The site on this Bacillaceae transglycosylase posed a problem of mixed chemistry. Strands bearing aromatic side chains and exposed backbone lay beside helices rich in lysine, arginine and glutamine, so a 68-residue, three-helix minibinder had to accommodate both oily and polar surfaces. All structures here were computed, and each verdict reflects a prediction about the interface, not a measured affinity.

Target sequence: MDASKLNCICDQCSKPIKVKKTKKNLYTDGDKGKVYVHYFVCPNCLAKYPFHAESDEINVLVKEQQRLRKEIPKVVMDDVLEEERTTKIHAEMNENKKKIKKLQQEYKVLFKLDNS

Starting binder: QEFRDELEEYILFKRIKRLIHRLKHLDEGKSSKELAREISDLLEMFEEFKAQNENADEFEEMFDEILQ

Predicted complex (target, then binder):
């Protein structure tokens, strides 16, 4: 991948930055697991630019979504039970999608990942 | 329902490819905040894509270098 193409101008000191190395800090380690905040640093003025929240809670939801998706083809021809089971699986998948988006939005605000 | 899910996945896949293309063709003078925001948006979409598709290896390799 072309990591060498990740270039920018520091908003604080106006010097060019070549983003080659990123760092991460542990934000929390609680009942829902760990959250790390990833950032890059201007080598001239040391300004930090956060860009990602790595969350155990989101990773668990991603794996659960994958598991639910695999359950759909295992529901074989069973007239009423097939339709009911498929509807339940889709409802759980939709709920998981909402949880992931909610967490992403919470981290975006908390860590200012939209840089506004 | 299945058709709508497949359409949503295809739209997300296309959005990810478009954003990766934009990152590869960065204009001179892009601000550090703008770059960070674009990477954040891309990684959020990638998390959603991984939830819908186990075959995300191509995209995963592309961003391991960013998270180093």
């Amino acid at each position: 991948m072309d990591a060498s193409k990740l270039n920018c101008i520091c908003d604080q000191c106006s010097k060019p930055i070549k983003v080659k190395k990123t760092k991460k800090n542990l934000y929390t380690d609680g009942d829902k697991g760990k959250v790390y905040v990833h950032y890059f640093v201007c080598p001239n003025c040391l300004a930090k630019y956060p860009f990602h929240a790595e969350s155990d809670e989101i990773n668990v939801l991603v794996k659960e979504q994958q598991r639910l998706r695999k359950e759909i083809p295992k529901v074989v021809m069973d007239d009423v039970l097939e339709e009911e089971r498929t509807t339940k699986i889709h409802a759980e998948m939709n709920e998981n999608k909402k949880k992931i988006k909610k967490l992403q939005q919470e981290y975006k605000v908390l860590f200012k990942l939209d840089n506004s | 329902q299945e058709f709508r899910d497949e359409l949503e996945e295809y739209i997300l896949f296309k959005r990810i490819k478009r954003l990766i293309h934009r990152l590869k063709h960065l204009d001179e003078g892009k601000s550090s905040k703008e770059l960070a925001r674009e990477i954040s948006d891309l990684l959020e979409m990638f998390e959603e894509f991984k939830a819908q598709n186990e075959n995300a290896d191509e995209f995963e390799e592309m961003f391991d270098e960013i998270l180093q």

The binder's second helix ran from the target's strands to its helices, with the first and third helices adding contacts. Each candidate was made from, and compared with, the working design, meaning the best so far. Target residues are labelled as such below; all others belong to the binder.

E9I+A36L made the modelled interaction far weaker. In the first helix, I9 gave up a salt bridge to target R69. In the second, L36 pressed against target F40, Y49 and F51, which alanine had only grazed, while S32 and K33 lost contacts. Crowding may have contributed, as may the lost charge.

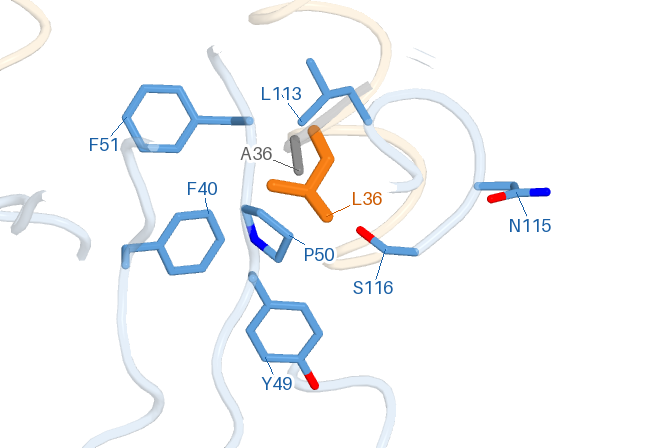
A36L beside target F40, Y49 and F51, with the old side chain gray, the new one orange and target residues blue. Throughout, dashed lines are the polar contacts of just the one model drawn; the text goes by what most predictions agree on, which may be fewer bonds.

S31K+S40V performed about like the working design in silico. Loop residue K31 lay against target I9 and D11, and V40 in the second helix added target L113 to its contact with target F51. The loss of D41's salt bridge to target K108 may have offset these gains.

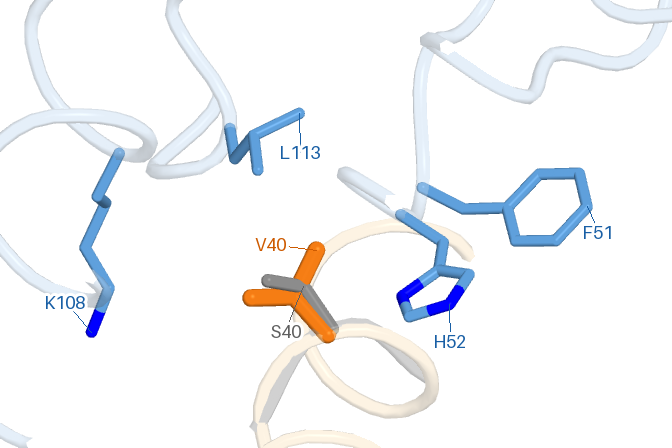
S40V with target F51, K108 and L113.

E2M+E65I left the modelled interaction essentially unchanged. M2, near the binder's start, only brushed target I72, and I65 in the third helix rested on target A3, both as the glutamates had. Neither hydrophobic side chain found a new partner.

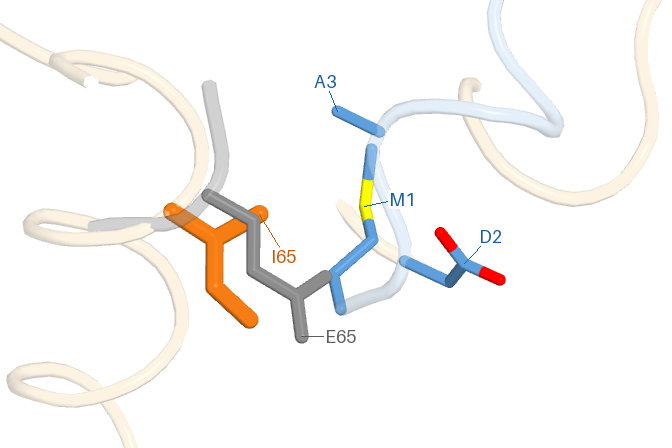
E65I with target M1, D2 and A3.

With K24V+E44D, predicted performance held level. V24 stayed marginal to the interface in the first helix. D44 in the second preserved the contacts with target Q104 and the salt bridge to target K108, suggesting that a shorter acid could serve there.

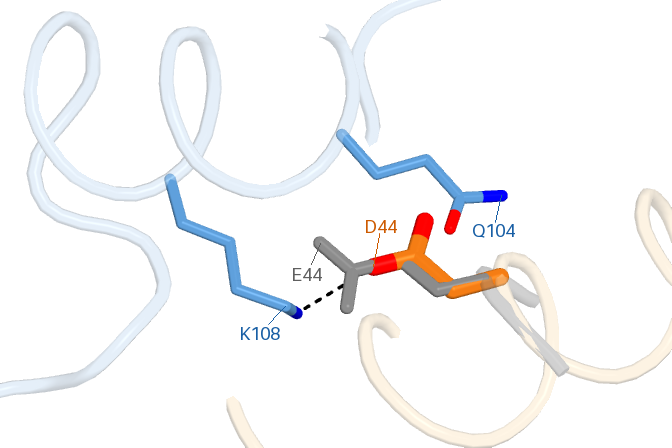
E44D with target Q104 and K108.

S40M+E65W made no clear difference in silico. M40 spread from target F51 to target K108, L113 and D114, and W65 moved from target A3 to target L6. However, D41 lost its salt bridge and L67 left target F51, so the added bulk exchanged some contacts for others.

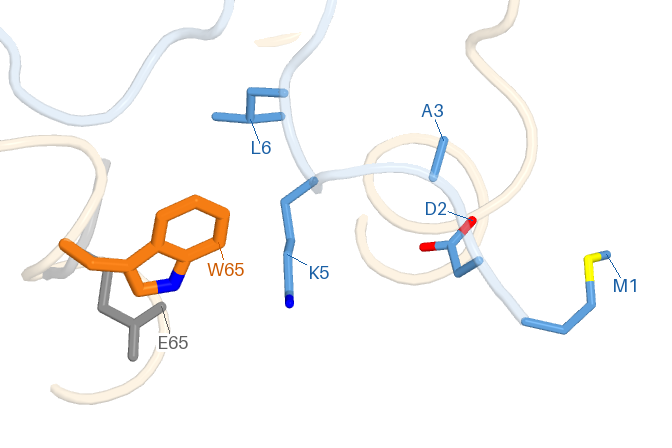
E65W with target M1, A3 and L6.

S32E+M62R underperformed badly in silico, and the binder adopted a different pose. S32, at the start of the second helix, had hydrogen-bonded with the backbone of target I9 and C10 while nestling against target F40 and Y49. M62 in the third helix had touched target M1. Neither replacement held a steady contact, plausibly because long, charged side chains fitted these spots poorly.

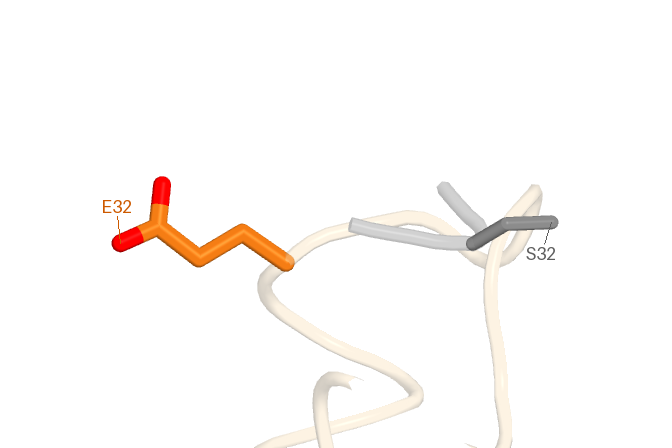
S32E, with the earlier binder overlaid on the new pose and no target residue near enough to draw.

The modelled interaction also became much weaker with S32D+R37K. D32 kept the backbone pairing with target I9 but lost serine's other hydrogen bonds, leaving a carboxylate among target C8, C10, F40 and Y49. Burying an unpaired charge is costly and was a likely cause, although K37, further along the helix, also slipped from target D114.

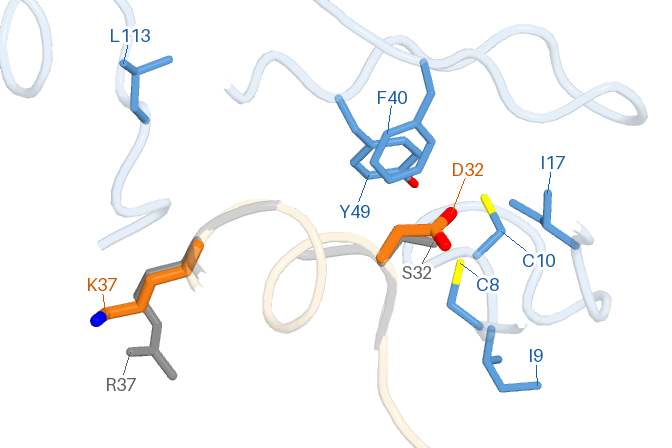
S32D+R37K with target C8, I9, C10, F40, Y49 and L113.

A51K+E65Q underperformed in silico. Late in the second helix, A51 had fitted against target V62 and Q65; lysine traded target V62 for target I100. The binder's Q65 hydrogen-bonded to the backbone of target M1, but the salt bridges from E8 to target K97 and D41 to target K108 disappeared. The longer side chain at 51 may have disturbed the fit.

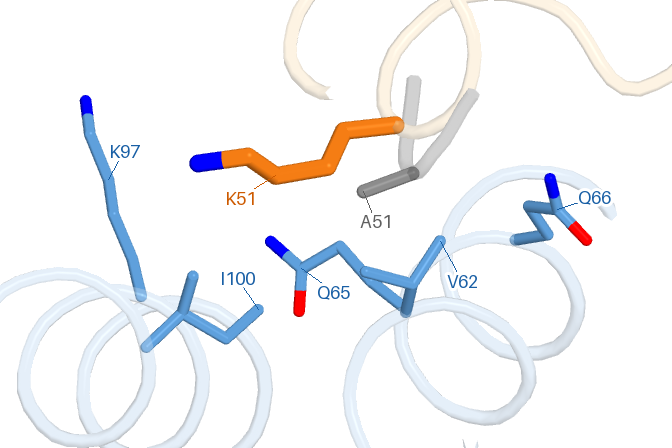
A51K with target V62, Q65, K97 and I100.

E47A+A51F weakened the modelled interaction. A47, one turn before position 51, could not keep glutamate's hydrogen bond to target Q104. F51 in the binder reached target I100 at the expense of target V62, while K50 and E54 lost hold of target Q66. With both lysine and phenylalanine appearing in weaker candidates, size looked a likelier problem at 51 than charge alone.

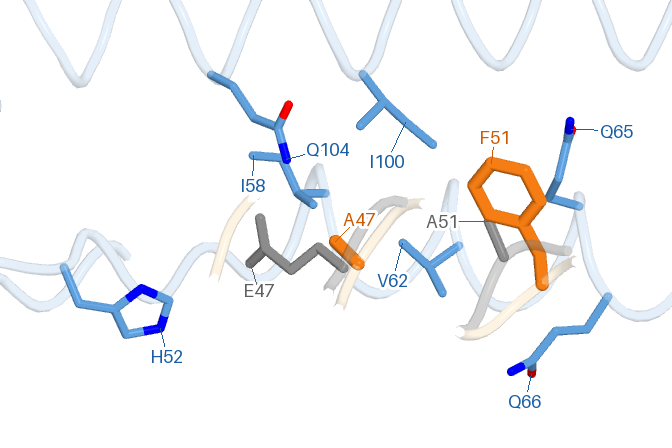
E47A+A51F with target V62, Q65, Q66, I100 and Q104.

E9D+E54R neither outperformed nor underperformed the working design in silico. D9 retained the salt bridge to target R69. In the loop after the second helix, R54 abandoned target Q66 and K70, suggesting that glutamate's contacts there were dispensable.

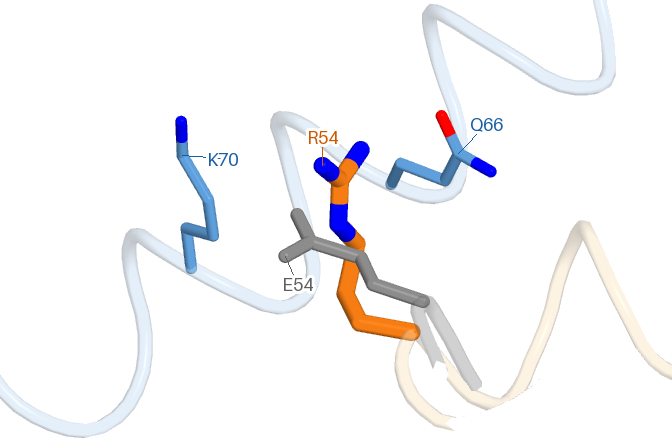
E54R with target Q66 and K70.

For S31M+I66M, the modelled interaction stayed much the same. M31 leaned on target I9 and D11, while M66 in the third helix lost isoleucine's contact with target L6. The S32 hydroxyl switched from the backbone of target I9 and C10 to target D11 and Y49, with no evident net benefit.

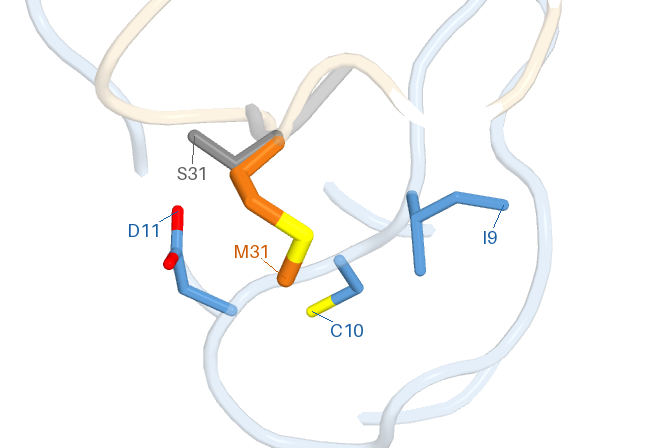
S31M with target I9, C10 and D11.

E47V+E65F strengthened the modelled interaction and became the working design. V47 surrendered the hydrogen bond to target Q104 and sat lightly near target I58, V62 and I100, a nonpolar neighbourhood that may suit valine better than an acid. F65 settled against target L6, S32 switched to target D11 and Y49, and D41 lost its salt bridge. Similar changes had accompanied neutral candidates, so the contacts did not reveal which mutation helped.

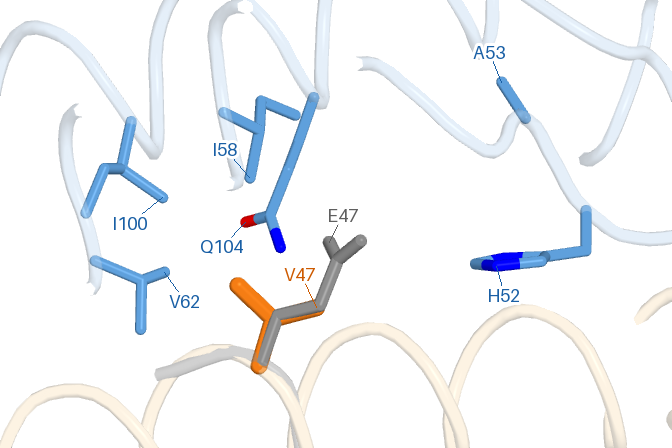
E47V with target I58, V62, I100 and Q104.

S31I+S32M underperformed this new working design in silico. I31 touched target D11, and M32 extended to target C8, C10, I17 and V19. Methionine lacked the hydroxyl that had bonded to target D11 and Y49, however, and L35 left target F40. Extra hydrophobic contact apparently did not replace the polar fit.

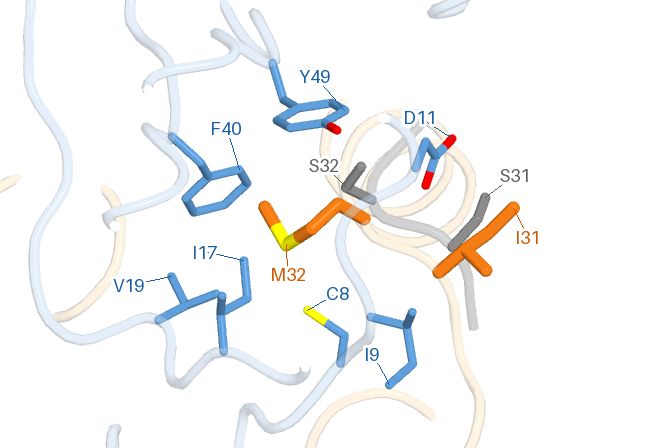
S31I+S32M with target C8, D11, I17, V19, F40 and Y49.

The modelled interaction got weaker with L23V+A36T. V23 in the first helix drew back from target L6. T36 met target F40, Y49 and F51 and hydrogen-bonded to target N115, but S32, K33 and R37 all lost contacts. As with leucine, enlarging position 36 seemed to unsettle its neighbours, though the shortening at 23 could also have mattered.

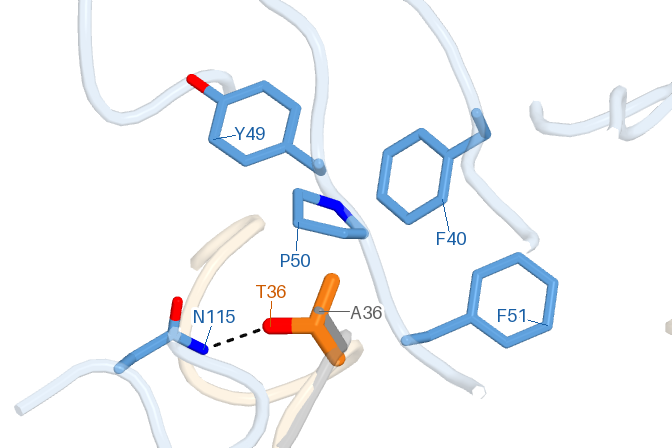
A36T with target F40, Y49, F51 and N115.

E28K+S31H matched the working design in silico. Loop position 28 had no lasting target contact with either charge. H31 lay against target I9 and hydrogen-bonded to target D11, yet, like lysine and methionine there, brought no apparent advantage.

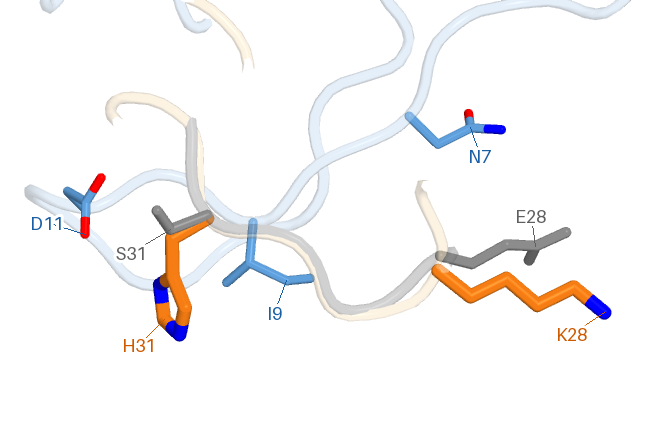
E28K+S31H with target N7, I9 and D11.

Q52M+I66L outperformed the working design in silico and replaced it. At the end of the second helix, M52 kept glutamine's backbone hydrogen bond to target R69. L66 kept the backbone bond to target T22 that I66 had by then formed, but lost contact with target F51. Meanwhile F65 gained target V19 and K20, and E54 regained target Q66. Leucine's different branching may have helped seat the third helix, although neither mutation was tested alone.

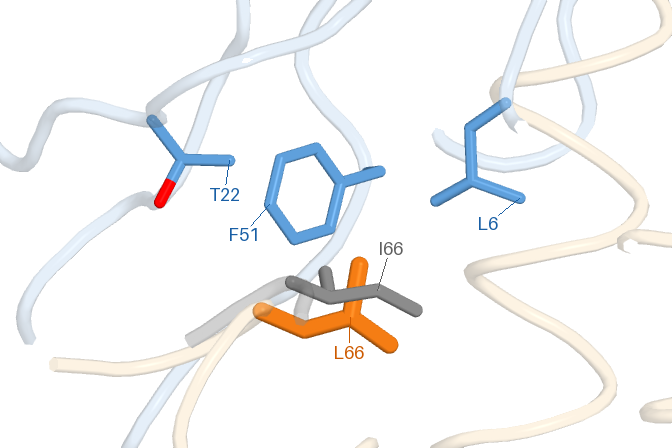
I66L with target L6, T22 and F51.

E48A+L66N gave a weaker modelled interaction. A48 in the second helix lost the salt bridge to target K101, and E44 lost its backbone bond to target Q104. Polar N66 let go of target T22, while F65 withdrew from target V19 and K20. Either loosened region could have accounted for the decline.

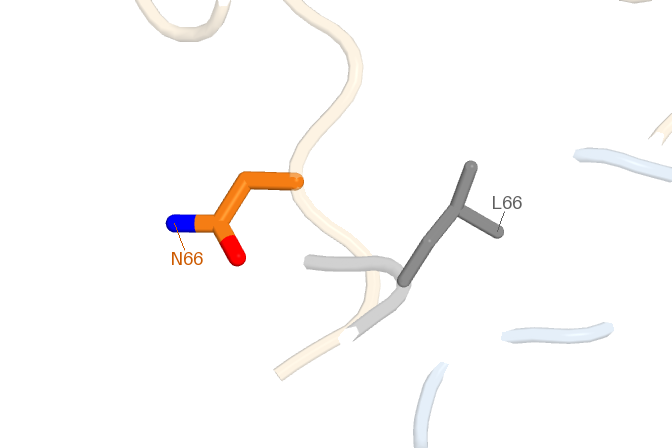
L66N, with the earlier binder overlaid on the new pose and no target residue near enough to draw.

K30P+E60N had no appreciable effect in silico. Loop residue P30 preserved the backbone hydrogen bond with target I9, consistent with a bond through its carbonyl, since proline has no amide hydrogen. Position 60 in the third helix remained out of steady contact.

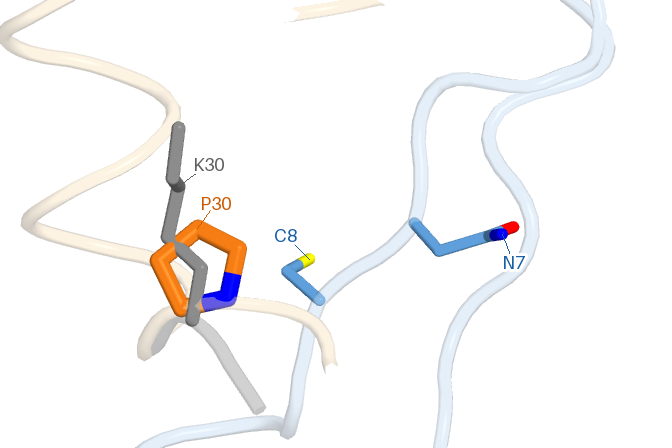
K30P with target N7 and C8.

S32T+L43Q underperformed in silico. T32 kept the hydroxyl bonds to target D11 and Y49 and added contact with target C8, C10 and I17, but lost its backbone bond to target D11. Midway along the second helix, Q43 retained target H52 but lost target F51, and F65 and L67 also shed contacts. Threonine's extra methyl, the loss of leucine's nonpolar surface, or both may have been responsible.

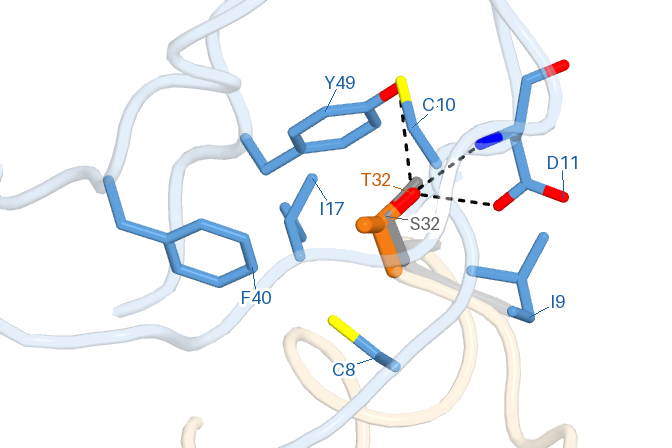
S32T with target C8, I9, D11, F40 and Y49.

The best design overall therefore carried E47V+Q52M+E65F+I66L. It far outperformed the starting binder in silico, with a confidently predicted interface.

Final binder: QEFRDELEEYILFKRIKRLIHRLKHLDEGKSSKELAREISDLLEMFVEFKAMNENADEFEEMFDFLLQ

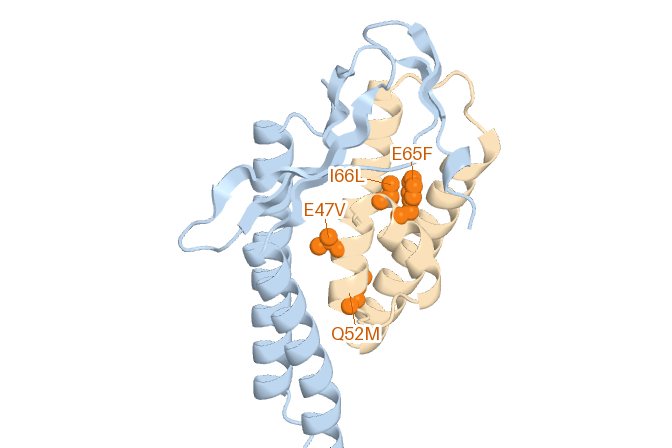
The whole final complex, with the target pale blue, the binder pale orange and side chains that differ from the start as orange spheres.

Because mutations came in pairs, preferences at single positions remained inferences. At the target's strands, the predictions favored backbone pairing with target I9 from positions 30 and 32, with serine at 32 supplying a small hydroxyl for target D11 and Y49. Every replacement of that serine appeared in a weaker candidate, most severely the acids. L35, I39 and L43 provided nonpolar cover for target F40 and F51, with alanine preferred at 36.

Along the target's helices, the predictions favored valine at 47 and alanine at 51 near target V62, together with methionine at 52. Acids at 8, 9, 44 and 48 paired with target K97, R69, K108 and K101, respectively, and aspartate was tolerated at 9 and 44. In the third helix, the favored combination was phenylalanine at 65, against target A3, L6, V19 and K20, followed by leucine at 66.

Positions 28, 31, 40, 54 and 60 accepted substitutions without clear predicted gain. The predictions argued against charge at 32, extra bulk at 32, 36 or 51 and, more tentatively, polar side chains at 43 or 66. Added contacts often came at the cost of neighbouring ones, so the favored designs kept the small residues small and placed larger hydrophobic groups where there appeared to be room.